# Nanobody edits against a Pseudonocardiaceae sensor histidine kinase

The target is a two-component sensor histidine kinase from Pseudonocardiaceae, or possibly one domain of it: MRRNKTVSAVTGDAGPDGARLLRELHDAIGPALTGMAFGLRAARNLVGRDAESAARLLAQLEDELHGAICDLRRLTDGGTPNVLDQVGLVEAIRRHALALSGHVSGSGTPLSIDVQARGNMTVLTLPVQVATYRVVCEALSNMARHSRARTCVVLIRTDDERDGELNVEVVDDGIGVPWRDADPWCGVGLRSMRTRVTELGGQWSIEPGVPVGTRVLATFPLGTG

The starting nanobody: EVQLVESGGGVVQPGGSLRLSCAASGFTVNDNPMYWYRQAAGIERELIASINVGGRTKYVDSVKGRFTISRDNSENTMYLQMNSLRAEDTGLYYCTAVVLGPDDSGKDRLTKYWGQGTLVTVSS

Predicted starting complex, target first:
Amino acid sequence: MRRNKTVSAVTGDAGPDGARLLRELHDAIGPALTGMAFGLRAARNLVGRDAESAARLLAQLEDELHGAICDLRRLTDGGTPNVLDQVGLVEAIRRHALALSGHVSGSGTPLSIDVQARGNMTVLTLPVQVATYRVVCEALSNMARHSRARTCVVLIRTDDERDGELNVEVVDDGIGVPWRDADPWCGVGLRSMRTRVTELGGQWSIEPGVPVGTRVLATFPLGTG
Amino acid sequence: EVQLVESGGGVVQPGGSLRLSCAASGFTVNDNPMYWYRQAAGIERELIASINVGGRTKYVDSVKGRFTISRDNSENTMYLQMNSLRAEDTGLYYCTAVVLGPDDSGKDRLTKYWGQGTLVTVSS
């Protein structure tokens, strides 16, 4: 054994949250890979008999694989996103929003996402920027998957007059609480986002939107850190 | 206080044009995302056009190329230029904006405000 690369041992933490994350990763990826392996075998069996059905099944498998890759990235993401380093927080969020806005429902109704920033963003520490980026991206992705929203506004606001806080809001006009569907992935995303906010001393909540939809709120204290 | 007042609705023949106005107070139109919705009889309100803070516009397919959303910051007004009107464009047109303002508890939050609506009838 030339080298031991146990990440948990190097970081010194494989506690209950670490063990839960590893179990959730295994539970999410194992069934997905098994299903894809079965689907690939089925598609291979169809190629010589029904190429159209084989092509449709392969397209479905590509979509499932993309979803699994996104879920893996969401569950294992602990580093700084490259886009944050390249373009900064607000533009990174705008690029993510633009990519989601490219998805149009079968009715032809476009998804309109507006990203606003107010106040001085240069006062944000890197950990706060990463947490904000992750929380907003997860909220937007969950909205796009579950809420049937047509409009969404993201506000990132610093306000020295309000005790030196960063305020982050994501408000949509969908059918409400996209984070509470019975989907296990929604539950994992919710706990991850709460943890990211609270470990930085912040507050996190989900509230009804006005007059409809969902409001995700996160605040982070700014200052001695 | 935030207020939105639509005007410019009326009766027009097919193929005609109307320009709707949405006069805003309590916020600056260029600094906030704004939207046009329409509601035909017996149907849910539908988003038809949007303009974001950066000036990017989006339209549903049924109005693309015929409707143009714009803003005039000096008059603090949003417009919807509607050309080549069709019978199916008949309905009540609302403007909306999402503006940072006090919620029920008095805290500043993003809030969606609506105008009263202006009626457009396309009829021969």

The site consists mostly of target strands, with a polar stretch (S112, D114, Q116) and a hydrophobic patch (V153, L155, V171, L217) bordered by charged residues such as R157, E169 and R215. Numbering is sequential along each chain and follows no antibody scheme.

All structures and binding changes here are computed, and none has been checked by experiment. Each trial edits the best nanobody so far, called the template, and is compared with it.

## CDR3 and the hydrophobic patch

Trial 1 is R109Y. The arginine lies against target E169, R215 and L217, close to the like charge of R215. The edit is predicted to be deleterious. The variant has no reliable pose, so the cause is unclear, but removing an apparent repulsion does not guarantee a gain.

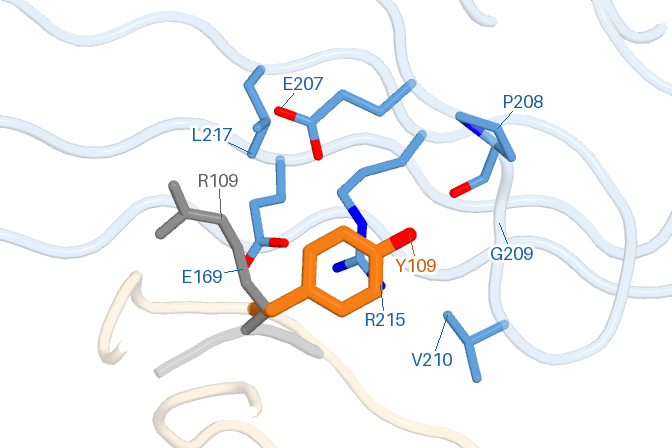
R109Y overlaid on the template's pose near target E169, R215 and L217, with the old side chain gray, the new one orange and target residues blue. These views use one predicted model apiece and draw its polar contacts as dashes; some don't hold up in repeat predictions, and the text doesn't count them.

Trial 2, L100Y, replaces a leucine resting on target L155 and R157. Predicted binding is essentially unchanged, so the template keeps leucine. Tyrosine retains both contacts and adds a hydrogen bond to R157, which may only repay the cost of taking those polar groups out of water.

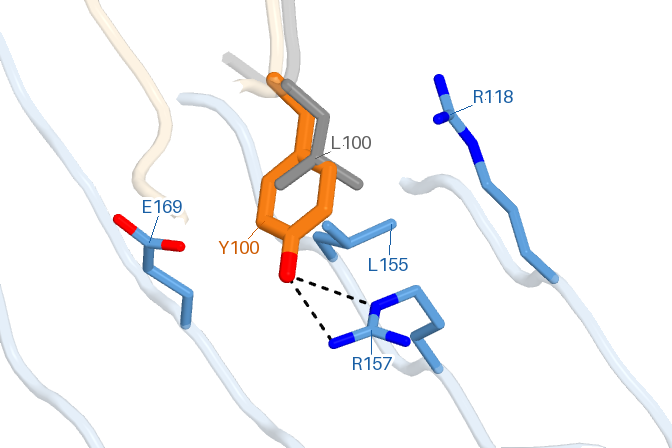
L100Y beside target L155 and R157.

## CDR1 and CDR2 along the polar stretch

Trial 3 is D31L, at a CDR1 aspartate that only grazes target Q116 and R118. The result is a predicted loss. The leucine variant cannot be placed with confidence, and such faint original contacts do not explain the outcome.

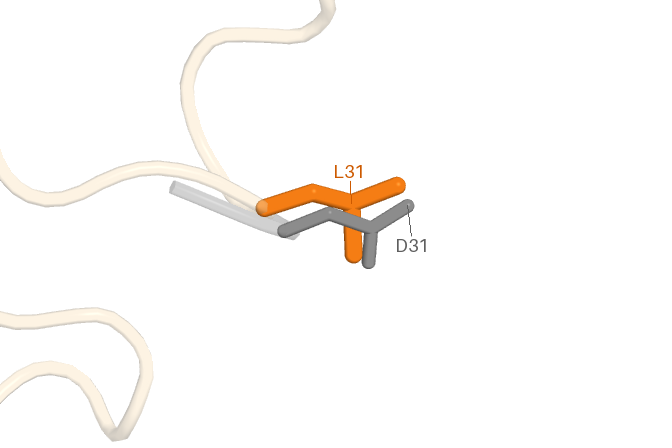
D31L, with no target residue near enough to draw.

In trial 4, P33E changes a proline that sits against target D114. Predicted binding is reduced. No dependable pose emerges, though a carboxylate beside D114 could be repelled, and the loop may miss proline's rigidity.

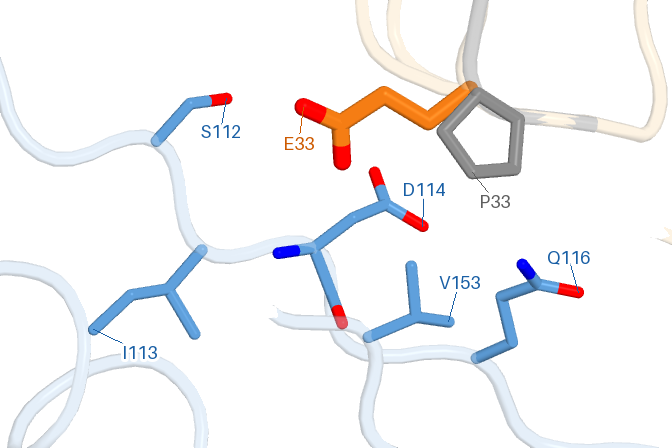
P33E overlaid on the template's pose near target D114 and V153.

Trial 5 makes V53T in CDR2. The valine leans on target Q116 and has a backbone hydrogen bond to D114. The predicted gain is large, and this variant becomes the template. Threonine keeps the backbone bond and adds a second to D114, probably helping because it supplies a hydroxyl in nearly the same volume. Elsewhere, binder R56 meets target L98, while binder Y37 and K112 lose their hydrogen bond and salt bridge to target D173.

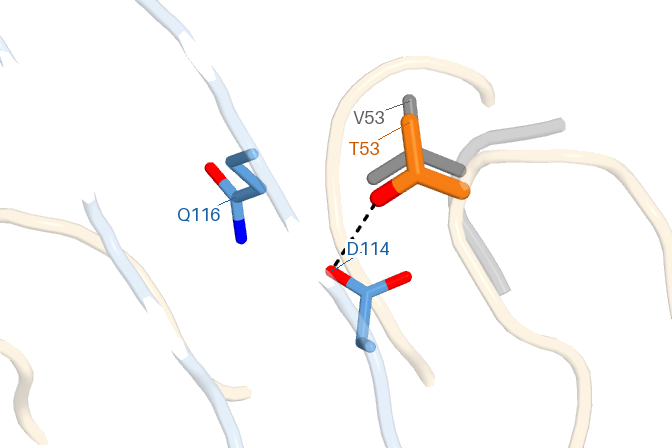
V53T beside target D114 and Q116.

Trial 6 is P33H, where the proline now touches target V153 as well as D114. Predicted binding is sharply reduced, and the pose is uncertain. Since histidine and glutamate both lose, the likelier common cause is their bulk or the loss of proline's backbone constraint.

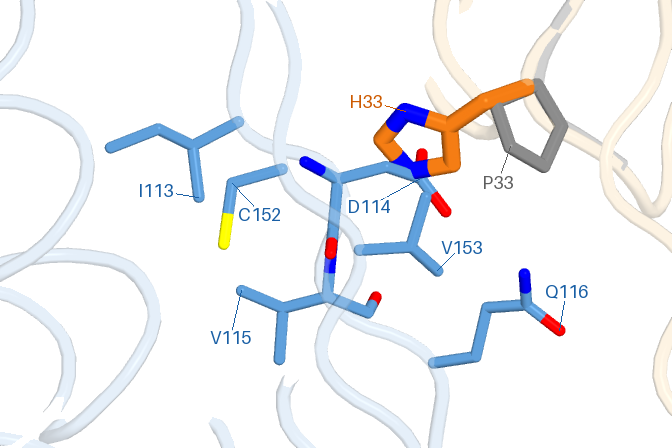
P33H overlaid on the template's pose near target D114, Q116 and V153.

Trial 7, K58N, shortens a CDR2 lysine that lies against target L111 and hydrogen bonds to its backbone. The edit is predicted to be beneficial and is carried forward. Asparagine keeps the bond without the packing, so it may satisfy the same partner with fewer flexible bonds to immobilize.

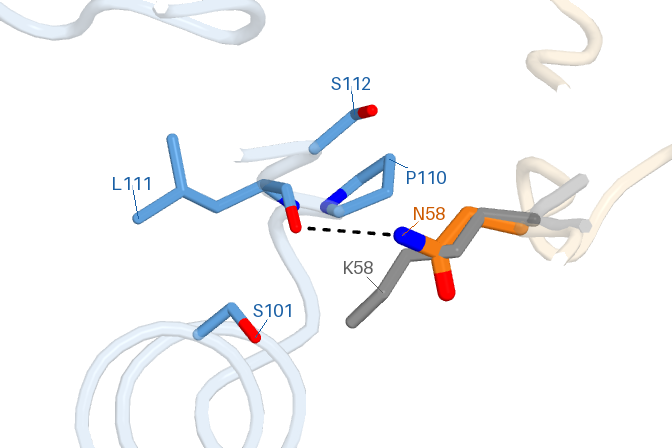
K58N near target P110, L111 and S112.

## Across the CDR loops

Trial 8 combines R56F, R109K and L110I. Binder R56 touches target L98, while R109 contacts target E169, R215 and L217 and now forms a salt bridge with E207. Binder L110 nestles among target V153, L155, E169 and V171, with backbone hydrogen bonds to E169 and R215. Together the edits bring a large predicted loss. There is no trustworthy pose, and no single edit can be blamed. Even the conservative swaps could matter, as lysine has less reach than arginine and isoleucine branches closer to the backbone than leucine.

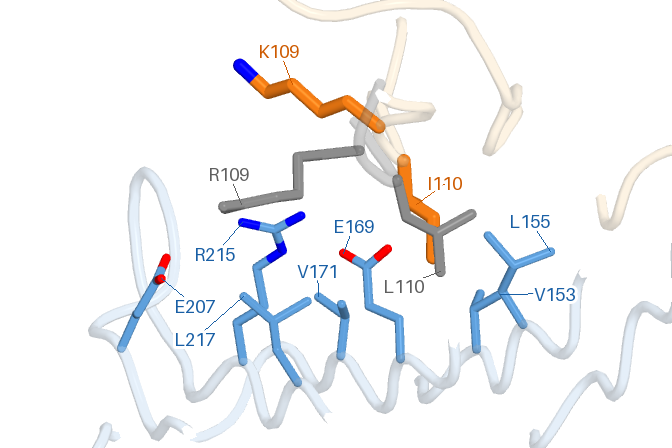
L110I and R109K near target V153, L155, E207 and R215.

Trial 9 is D108E, at a CDR3 aspartate that just brushes target R157. It is predicted to be neutral and is not kept. Glutamate stays equally marginal despite its length, and binder L100 loses a contact with target R118. A nearby opposite charge apparently offers little without a firm pairing.

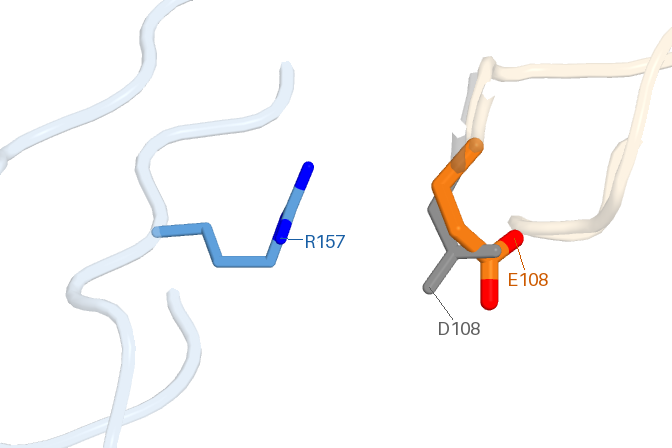
D108E beside target R157.

Trial 10, T53K, replaces the threonine that bonds twice to target D114. This is predicted to be strongly deleterious. Only the backbone bond survives, and binder P33 leaves target V153 while binder Y37 regains target D173. Lysine complements D114 in charge, but like valine it lacks the short hydroxyl that seems to fit here.

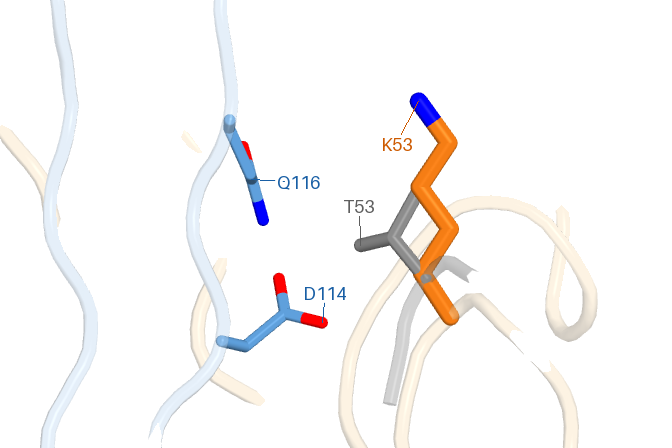
T53K beside target D114 and Q116.

Trial 11 combines N32G, G54L and L110I. Binder N32 skims target Q116 and R118, G54 skims target D114, and L110 covers the hydrophobic patch. Predicted binding falls steeply, with no reliable pose. Adding one glycine and removing another could reshape the loops. L110I is also suspect after trial 8, but neither trial isolates it.

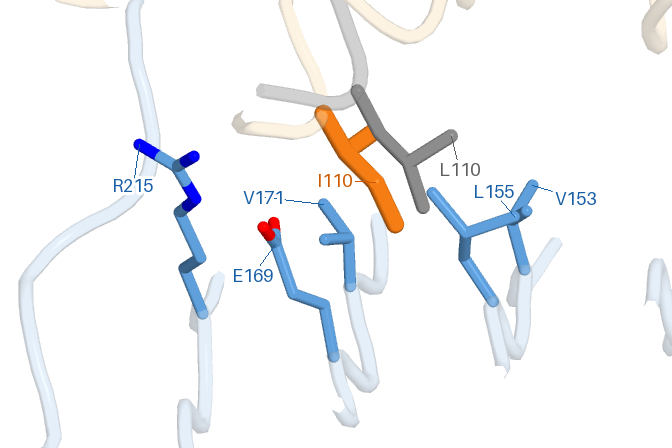
L110I among target V153, L155, E169 and V171.

Trial 12 makes N32Y, R56Y and L100Q. Binder N32 lightly touches target Q116 and R118, R56 rests on target L98, and L100 on target R118, L155 and R157. The predicted loss is large. In the binder, Y32 remains peripheral, Y56 finds no stable partner and Q100 keeps only L155. Lost packing plausibly outweighs the additions, a backbone hydrogen bond from binder D31 to target R118 and packing of binder T53 against D114.

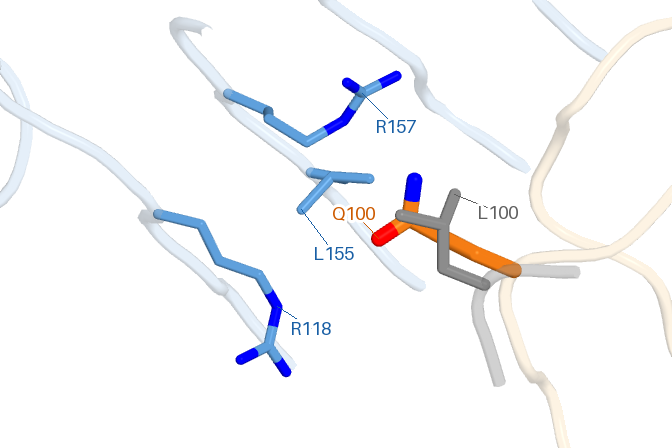
L100Q near target R118, L155 and R157.

## Around target T151 and S112

Trial 13 is Y35S, at a CDR1 tyrosine lying against target T151. Predicted binding is greatly reduced. Serine scarcely reaches T151, and binder P33 and R56 lose target V153 and L98, although Y37 bonds to target D173 again. The ring probably fills space that helps seat the neighboring loops.

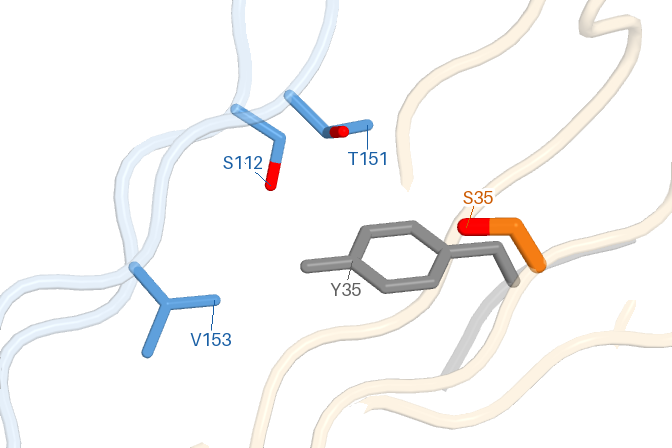
Y35S near target S112, T151 and V153.

Trial 14 combines Y35F, S50N and D108T. The original residues respectively contact target T151, hydrogen bond to S112 and graze R157. The set is predicted to be deleterious. All three contacts persist and T108 also grazes target E169, but binder L47 loses target R150. These small changes do not clearly explain the result or identify the edit responsible.

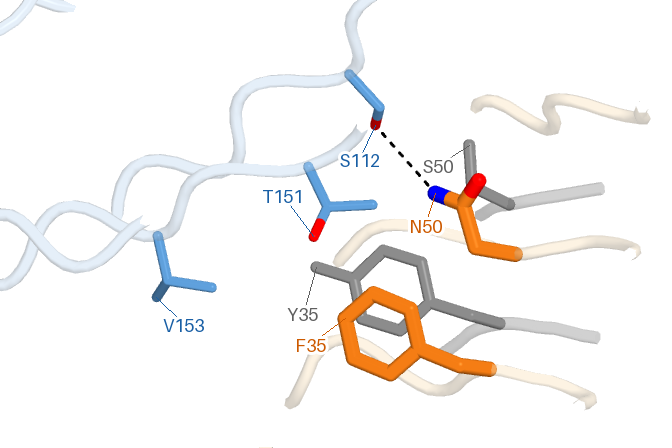
Y35F and S50N near target S112, T151 and V153.

## Around target D114 and R157

Trial 15, N52H, changes a CDR2 asparagine set against target D114. A predicted loss follows. Histidine keeps that contact and bonds to target S112. Binder Y37 and K112 regain target D173, and K112 also bonds to target T151, while binder P33 and R56 lose target V153 and L98. The ring may shift the nanobody so that it trades useful packing for less valuable polar contacts.

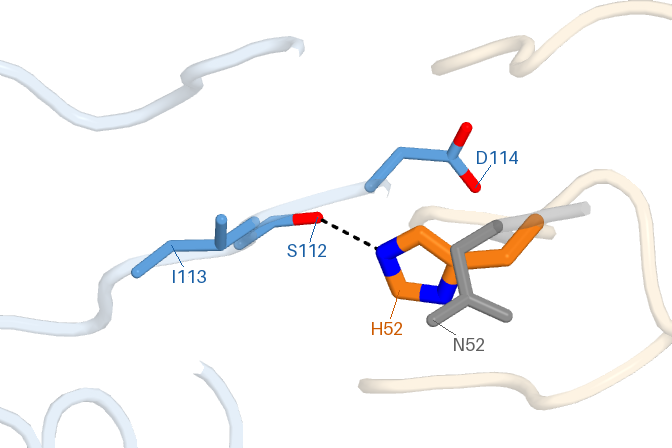
N52H beside target S112, I113 and D114.

Trial 16 combines N52L, G54D and L100Y. Binder N52 lies against target D114, G54 hardly reaches it, and L100 contacts target R118, L155 and R157. Predicted binding is improved, and all three edits enter the template.

L52 still rests on D114, D54 stays marginal, and Y100 keeps L155 and R157, giving up R118 but hydrogen bonding to R157. Binder R56 gains a bond to the backbone of target I113, and binder N58 now touches target P110 and bonds to S112, while P33 loses target V153. L100Y alone is neutral on the starting template, so a better seated CDR2 is a plausible explanation, though the credit cannot be divided.

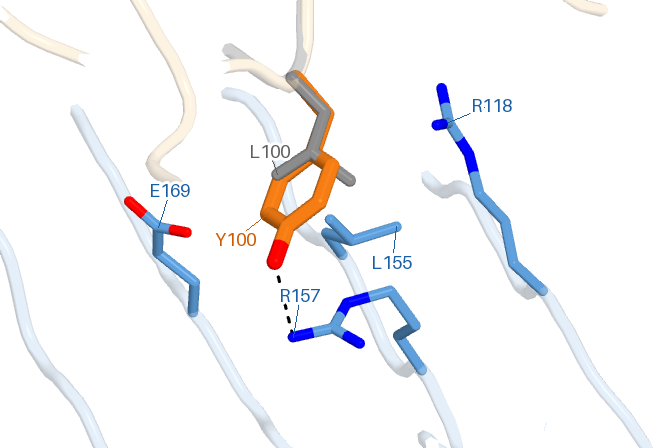
L100Y near target R118, L155 and R157.

## What this target wants from a binder

The best design comes from trial 16 and carries N52L, T53 in place of valine, G54D, K58N and L100Y. Its predicted binding is greatly improved over the start, and its interface is modelled with confidence.

Its sequence: EVQLVESGGGVVQPGGSLRLSCAASGFTVNDNPMYWYRQAAGIERELIASILTDGRTNYVDSVKGRFTISRDNSENTMYLQMNSLRAEDTGLYYCTAVVYGPDDSGKDRLTKYWGQGTLVTVSS

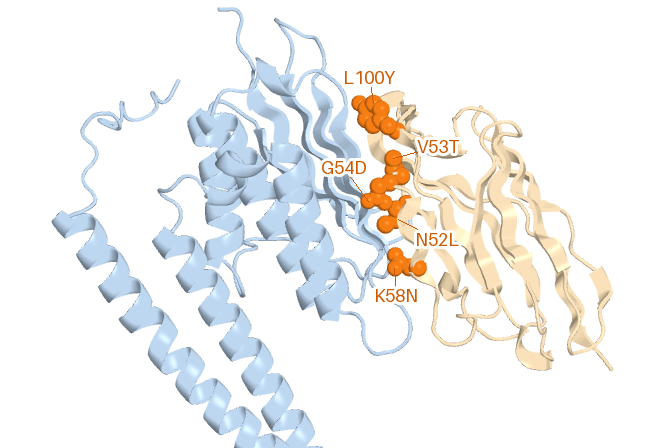
The final complex, with the target pale blue, the binder pale orange and side chains that differ from the start as orange spheres.

The predictions favor compact polar side chains that hydrogen bond along target residues 111 to 114. Threonine at binder position 53 has the clearest support, followed by asparagine at 58. Leucine at 52 and aspartate at 54 are supported only as part of a combination.

For packing, they favor keeping the binder's proline at 33 and tyrosine at 35, with leucine or tyrosine at 100 against target L155 and R157. Binder L110 on the hydrophobic patch and R109 beside target E207 are best retained, as is binder R56, although the evidence for 56 and 110 comes only from combined edits.

They disfavor leucine at 31, glutamate or histidine at 33, serine at 35, histidine at 52, lysine at 53 and tyrosine at 109. Bonds to target D173 appear dispensable, since they vanish in a large predicted gain and return in several losses. On this surface, side chains of the appropriate length and shape seem to matter more than extra polar contacts or simple charge matching.